Student: The target is excisionase from Lactococcus: MDINNFPDKLFTKKQLLEKFFPAIHKSTLERYMRDINKNDDFKEIISRPTSQMTLINAKGFFLYLKYKESQLHK

The starting binder is a nanobody, numbered sequentially along its chain: ELQLVESGGGLVQAGGSLTVSCAASGFTFDVFDMHWSRQAPGKERELVATIGVDGSTNYADTVKGRFTISRDNAKNTLYLQMNSLKPEDTAMYYCARRTPFSSRRVYWGQGTQVTVSG

The predicted pose of the binder on its target:
């Protein structure tokens, strides 16, 4: 998929999956988010403006998936 | 360990051309934005050119039309082609890696000196 299809904008978890990643289940996203929070290069793609709100940068998440793909092909 | 090593600097006459390079290692090069900055003696460091993971480029007004940033993801190398060089282009040129979506973490190389005489 082309990076240009993923805006540099924040979305809720539901919006992110529905608009950009419909094949990813919520449980899979939660696993990725735990790993992202431990990665100094990518953790900034997750924003928590309040304790009840989690937002994710769509372009950032796409690049995280590309990074993960490169790790699998090591 | 993350490393950015610039090379290719030197002395060049006004009107001349020079390419500087940045060899990157220790990270997945093709998922980060990269840029060149420069710092002239007695001046603050200024952004010269950026290149995104999508290949998009942006240039400072002072170098537009004369400088070209490019990247070779297969070689983990960033380039800056400088044409029509002027004495005011004299500076230490730095390679930098930026986090994908925030400028909070910028990793800098050691720099390579470009000196334009005449």
């Amino acid at each position: 998929m082309d990076i240009n299809n993923f805006p540099d904008k924040l979305f809720t978890k539901k919006q992110l999956l529905e608009k950009f990643f419909p094949a990813i289940h919520k449980s899979t996203l939660e696993r990725y988010m735990r790993d992202i929070n431990k990665n100094d290069d990518f953790k900034e793609i997750i924003s928590r403006p309040t304790s009840q709100m989690t937002l994710i940068n769509a372009k950032g998440f796409f690049l995280y998936l590309k990074y993960k793909e490169s790790q699998l092909h090591k | 360990e993350l490393q950015l090593v610039e090379s290719g600097g030197g002395l060049v006459q006004a009107g001349g051309s020079l390419t500087v390079s940045c060899a990157a290692s220790g990270f997945t090069f093709d998922v980060f934005d990269m840029h060149w900055s420069r710092q002239a003696p007695g001046k603050e460091r200024e952004l010269v050119a950026t290149i995104g993971v999508d290949g998009s480029t942006n240039y400072a007004d002072t170098v537009k039309g004369r400088f070209t940033i490019s990247r070779d993801n297969a070689k983990n190398t960033l380039y800056l082609q400088m044409n029509s060089l002027k004495p005011e282009d004299t500076a230490m040129y730095y390679c930098a890696r930026r986090t994908p979506f925030s400028s909070r973490r910028v990793y800098w190389g050691q720099g390579t000196q470009v000196t334009v005489s005449g």

Tutor: Every structure here, and every gain, loss or tie, is a computational estimate rather than a measurement.

Student: The binder's F101, in CDR3, rests against target I45, N57, K59, G60 and L63, while its R104 has no steady partner. Does F101L+R104K leave predicted binding intact?

Tutor: Yes, essentially untouched, so the starting design remains the parent, the one we build on. L101 keeps target I45, N57 and G60, and K104 grazes E44. Leucine may preserve enough of the hydrophobic contact.

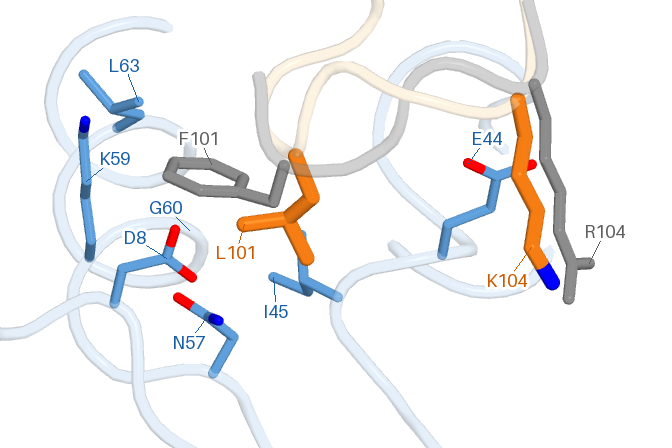
F101L+R104K near target E44, I45, N57 and L63, with old side chains gray, new ones orange and target residues blue. Only one of the repeated predictions is pictured each time, with dashes for its possible hydrogen bonds; some don't hold up in repeat predictions, and the text doesn't count them.

Student: In CDR2, D54 brushes target I3 and N4. Is D54E predicted to be affinity-enhancing, affinity-reducing or affinity-neutral?

Tutor: Affinity-neutral in the model, so the parent stays. The longer glutamate keeps the charge and settles against target I3, apparently adding little.

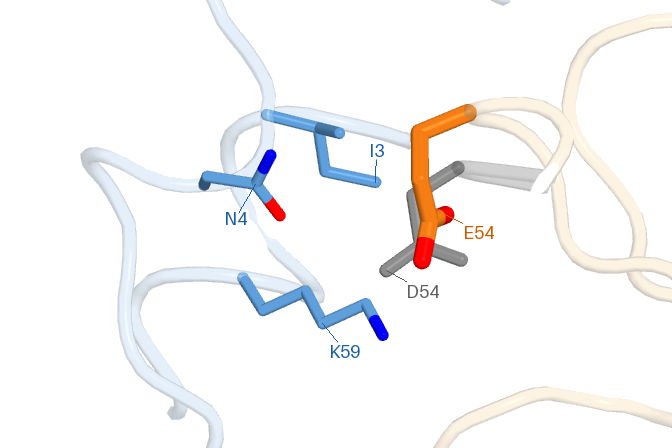
D54E beside target I3 and N4.

Student: T28, in CDR1, skims target Y67, S70 and Q71; T99, in CDR3, skims target D41 and E44. Is T28H+T99D an improvement over the parent?

Tutor: No, it's a predicted step backward. The candidate cannot be placed reliably on the target. Aspartate might be repelled by those two acidic residues, but neither change is isolated.

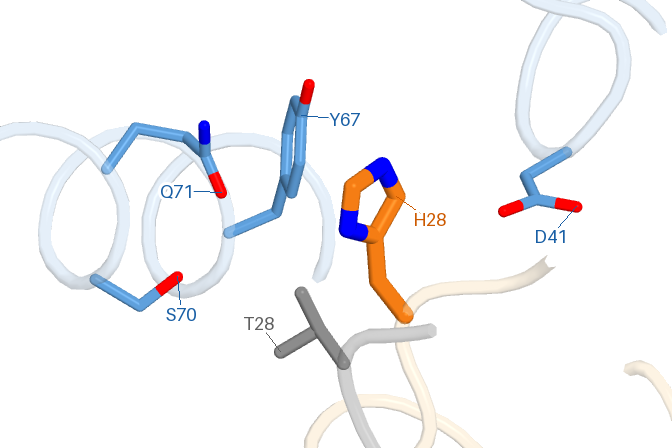
T28H near target Y67, S70 and Q71.

Student: R97 forms a salt bridge with target D41, and P100 lightly touches target D41, F42 and L63. Say we introduce R97H+P100V: gain, loss or no real change?

Tutor: A computed loss, with no dependable binding geometry. Shorter, mostly uncharged histidine probably cannot keep the bridge, and losing proline may also loosen CDR3.

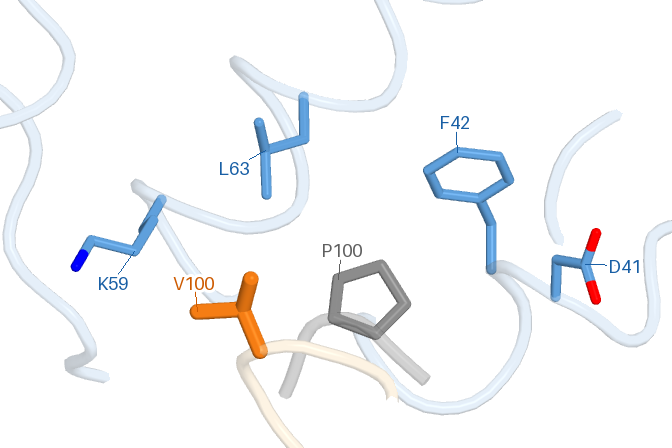
P100V among target D41, F42, K59 and L63.

Student: F32 lies against target D41. Is complex formation favoured or disfavoured by F32N?

Tutor: Disfavoured, the prediction says. The candidate's placement is uncertain, but small, polar asparagine plausibly fails to replace the ring's broad surface.

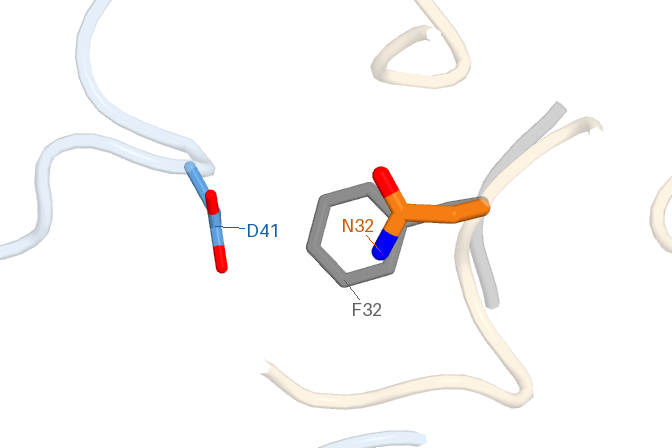
F32N beside target D41.

Student: V31 contacts target Y67. Characterise the binding outcome of V31L.

Tutor: Improved binding is predicted, and this becomes the parent. L31 reaches both target K66 and Y67, so extra hydrophobic length seems to suit this helix. Elsewhere, binder S102 gains hydrogen bonds to target D8 and N57, F101 trades target N57 and K59 for E44, and V53 leaves target L63.

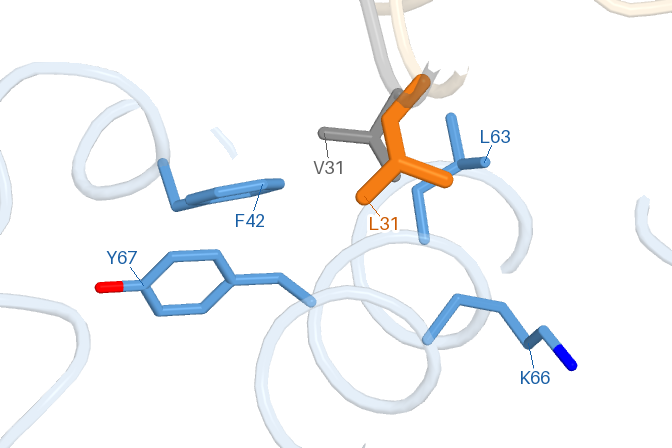
V31L near target L63, K66 and Y67.

Student: T28 still skims target Y67, S70 and Q71. S102 touches target E44 and hydrogen-bonds to N57 and, through its backbone, D8. Does T28V+S102V leave binding intact?

Tutor: Yes, and it improves it in the model, so both changes carry forward. V28 sits against target Y67, while V102 keeps the D8 bond and rests on E44 and N57. Compact nonpolar contacts may help, though this pair alone cannot show which matters.

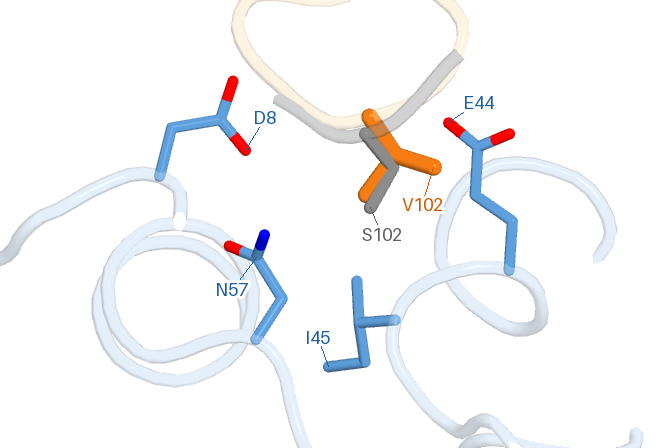
S102V among target D8, E44, I45 and N57.

Student: P100 now leans on target L63. How would you categorise P100A?

Tutor: Strongly affinity-reducing, by prediction. A100 makes a backbone hydrogen bond to target K59 instead of touching L63, and binder V102 loses target E44. Proline's ring probably supplies both hydrophobic contact and loop shape.

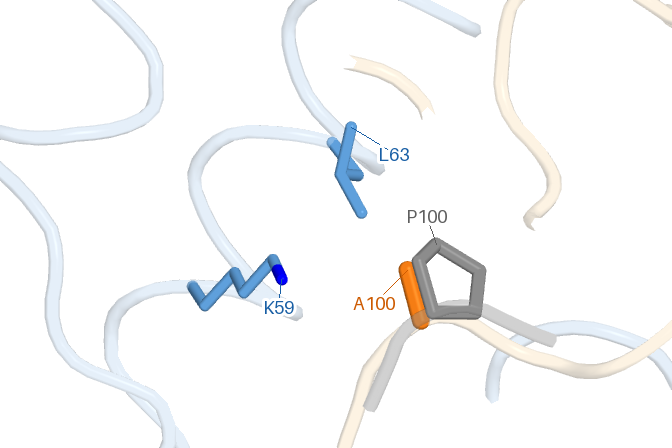
P100A beside target K59 and L63.

Student: T99 grazes target E44, and V102 contacts target D8, E44 and N57. Does T99L+V102S improve on the parent?

Tutor: No, it's a large predicted step backward. No trustworthy arrangement emerges, so contacts cannot explain it, and either change could contribute.

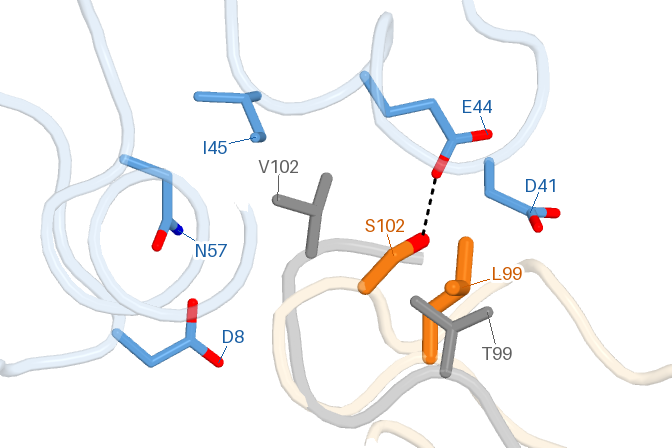
T99L+V102S near target D8, D41, E44 and N57.

Student: Say that same valine, against target E44 and N57, changes alone, as V102N. Gain, loss or no real change?

Tutor: A modelled loss. N102 keeps only the backbone bond to target D8. Binder F101 loses target E44 and R104 loses its salt bridge to target D8, although R105 gains one to E44. A polar amide seems to fit this turn poorly.

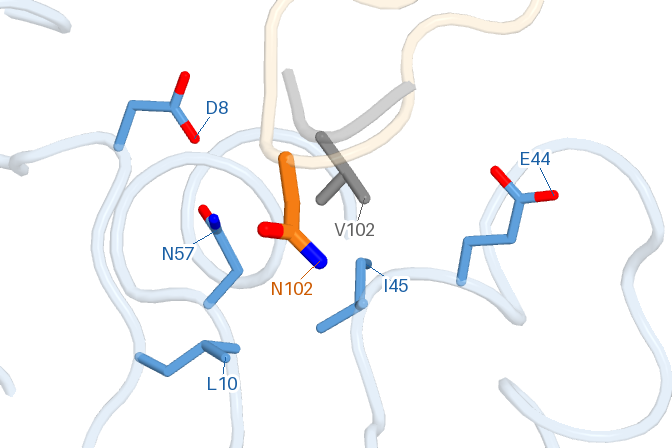
V102N among target D8, L10, E44 and N57.

Student: T99 has only that glancing contact with target E44. Does T99R favour or disfavour the complex?

Tutor: It is heavily disfavoured in the prediction. R99 forms a salt bridge with target D41 and hydrogen bonds to the backbone of D40 and D41, yet binder F101 and V102 both lose target E44. The attractive charge pair may pull the loop out of position.

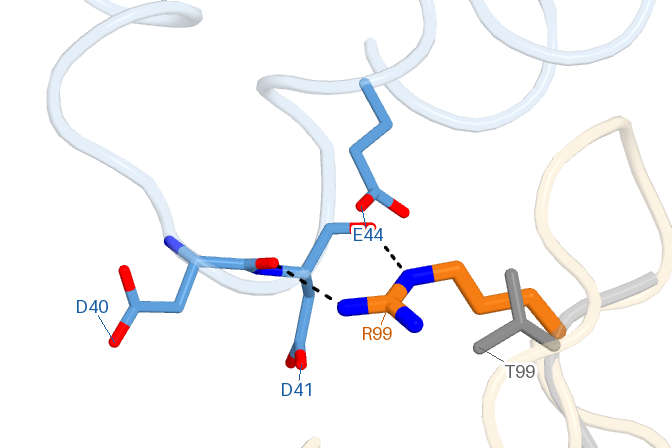
T99R near target D40, D41 and E44.

Student: R104 forms a salt bridge with target D8 in the parent. Characterise the outcome of R104G.

Tutor: Severely impaired binding is expected, and the candidate's position is unresolved. Glycine removes the charge that bridge needs and may make the loop too mobile.

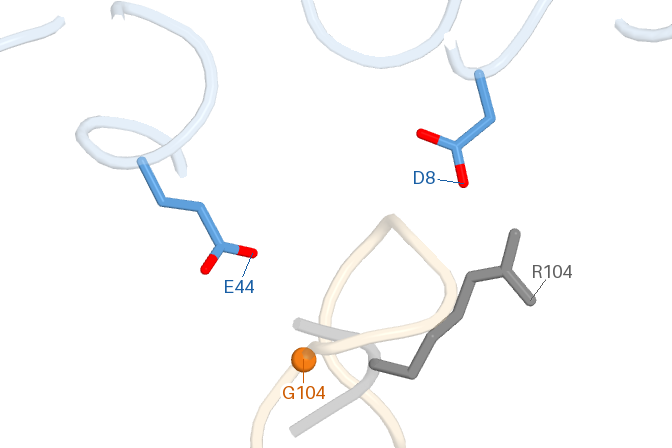
R104G laid onto the parent's pose, near target D8 and E44.

Student: V102 rests on target E44 and N57, with its backbone bonded to D8. Does V102G leave binding intact?

Tutor: Yes, and predicted binding improves, making this the parent. G102 retains the D8 bond, binder F101 regains target N57 and K59, and binder S103 adds a backbone hydrogen bond to target E44. Having no side chain here apparently lets the neighbours settle better.

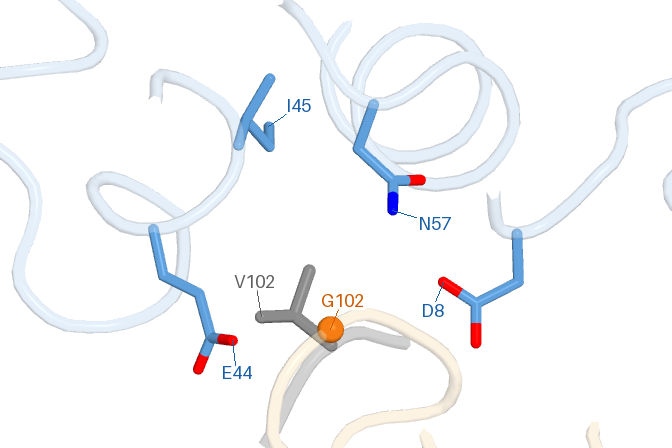
V102G among target D8, E44, I45 and N57.

Student: G102 bonds to target D8, and S103 to target E44 through both backbone and side chain. How would you categorise G102S+S103Y?

Tutor: Sharply affinity-reducing, as computed. S102 adds hydrogen bonds to target D8 and N57, but Y103 merely lies against E44, and binder F101 loses target E44, N57 and K59. Added bulk at either position could displace the loop.

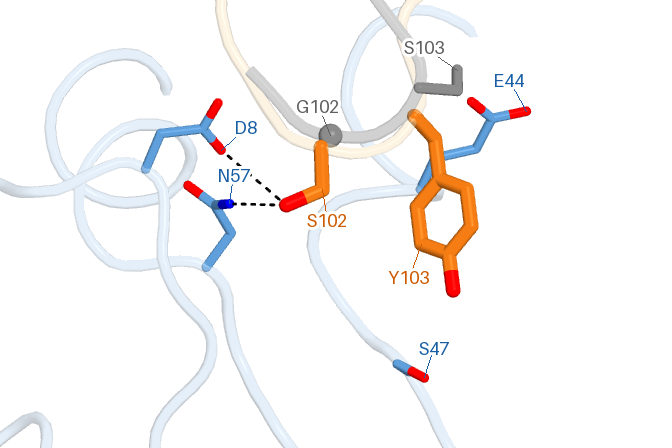
G102S+S103Y near target D8, E44, S47 and N57.

Student: The binder's D30 has no lasting target contact, and its T99 brushes target E44. Is D30S+T99P an improvement?

Tutor: No, the model has it as a big step backward. S30 still finds no partner, and P99 grazes target D41. Binder G102 and R104 lose their bonds to target D8, and D54 its hydrogen bond to target N4. Proline may distort CDR3, though D30S could share the blame.

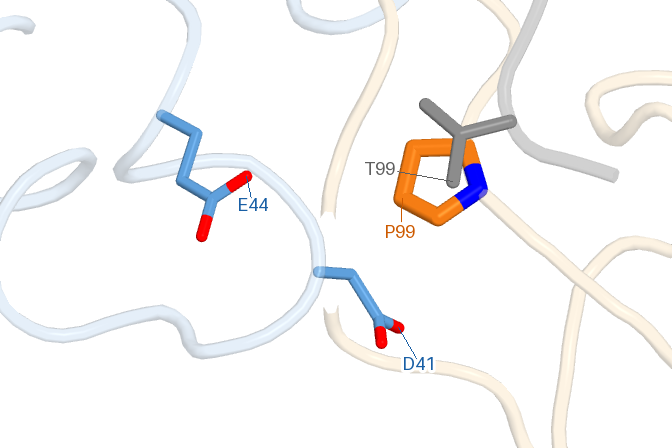
T99P beside target D41 and E44.

Student: P100 still sits against target L63. Say we make P100E: gain, loss or no real change?

Tutor: A large predicted loss. E100 swaps that contact for a backbone bond to target K59. Binder L31, F32 and V53 lose target Y67, D41 and I3 respectively, while other contacts appear, suggesting a shifted interface. As with alanine, the missing ring is the likely cause.

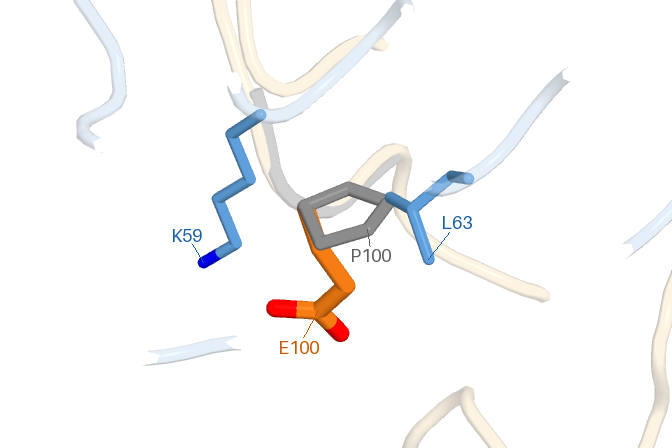
P100E beside target K59 and L63.

Student: G102 meets target D8 through its backbone alone. Is complex formation favoured or disfavoured by G102L?

Tutor: Strongly disfavoured in the model. L102 keeps the bond and presses against target D8 and L10, but binder F101 loses target K59 and L63, and D54 loses target N4. Leucine probably crowds the loop out of its better fit.

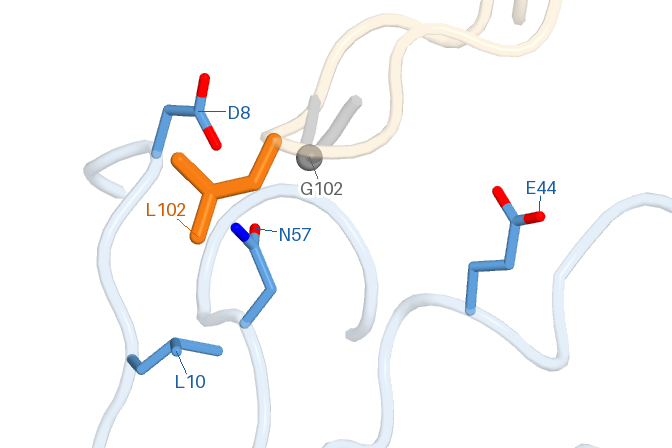
G102L among target D8, L10, E44 and N57.

Student: V28 rests against target Y67. Characterise the outcome of V28T.

Tutor: Predicted binding is about unchanged, and the parent keeps valine. T28 again only skims target Y67, S70 and Q71. This hints that the earlier paired gain owed more to S102V, although the parent has since changed.

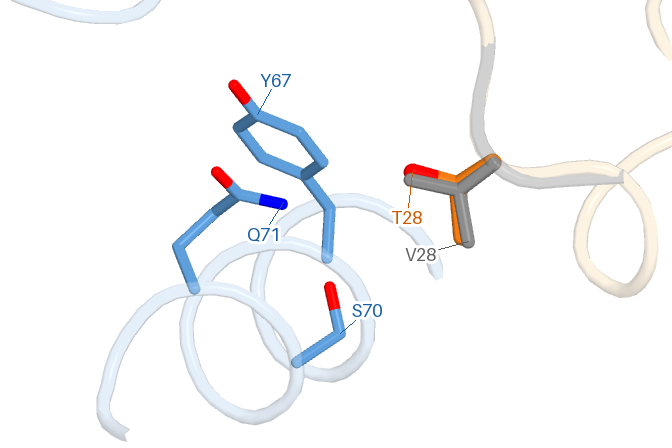
V28T near target Y67, S70 and Q71.

Student: Which design comes out best overall?

Tutor: The one carrying T28V+V31L+S102G, predicted to bind far better than the start, with a confidently modelled interface: ELQLVESGGGLVQAGGSLTVSCAASGFVFDLFDMHWSRQAPGKERELVATIGVDGSTNYADTVKGRFTISRDNAKNTLYLQMNSLKPEDTAMYYCARRTPFGSRRVYWGQGTQVTVSG

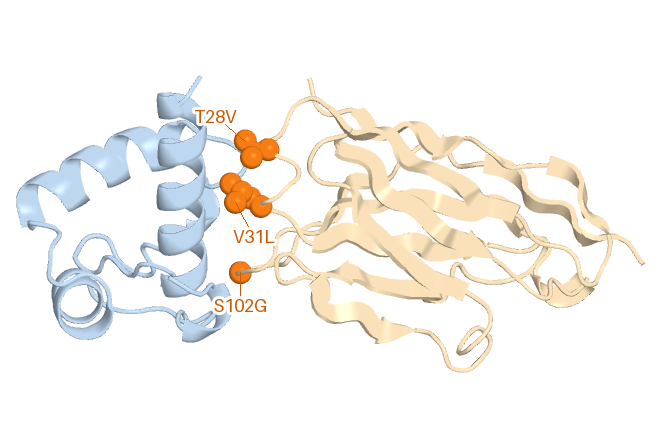
The whole final complex, target pale blue and binder pale orange, with side chains that differ from the start as orange spheres.

Student: What does this target want from a binder?

Tutor: The predictions favour a closely fitted CDR3, with proline at 100 against target L63 and a large hydrophobic residue at 101 across target I45, G60 and their neighbours. Around these, binder R97, S103 and R104 engage the target's acidic D41, E44 and D8 respectively. Glycine does best among the residues tried at 102, where the backbone supplies the bond.

In CDR1, they favour leucine at 31 against target K66 and Y67, and phenylalanine at 32. Binder positions 28 and 54 tolerate conservative changes.

They argue against replacing P100, removing the arginine bridges, or putting polar or bulky side chains at 102. T99 also looks worth keeping, since every candidate altering it fares worse, though only T99R isolates that position. Above all, they disfavour new contacts that come at the expense of the surrounding loop's fit.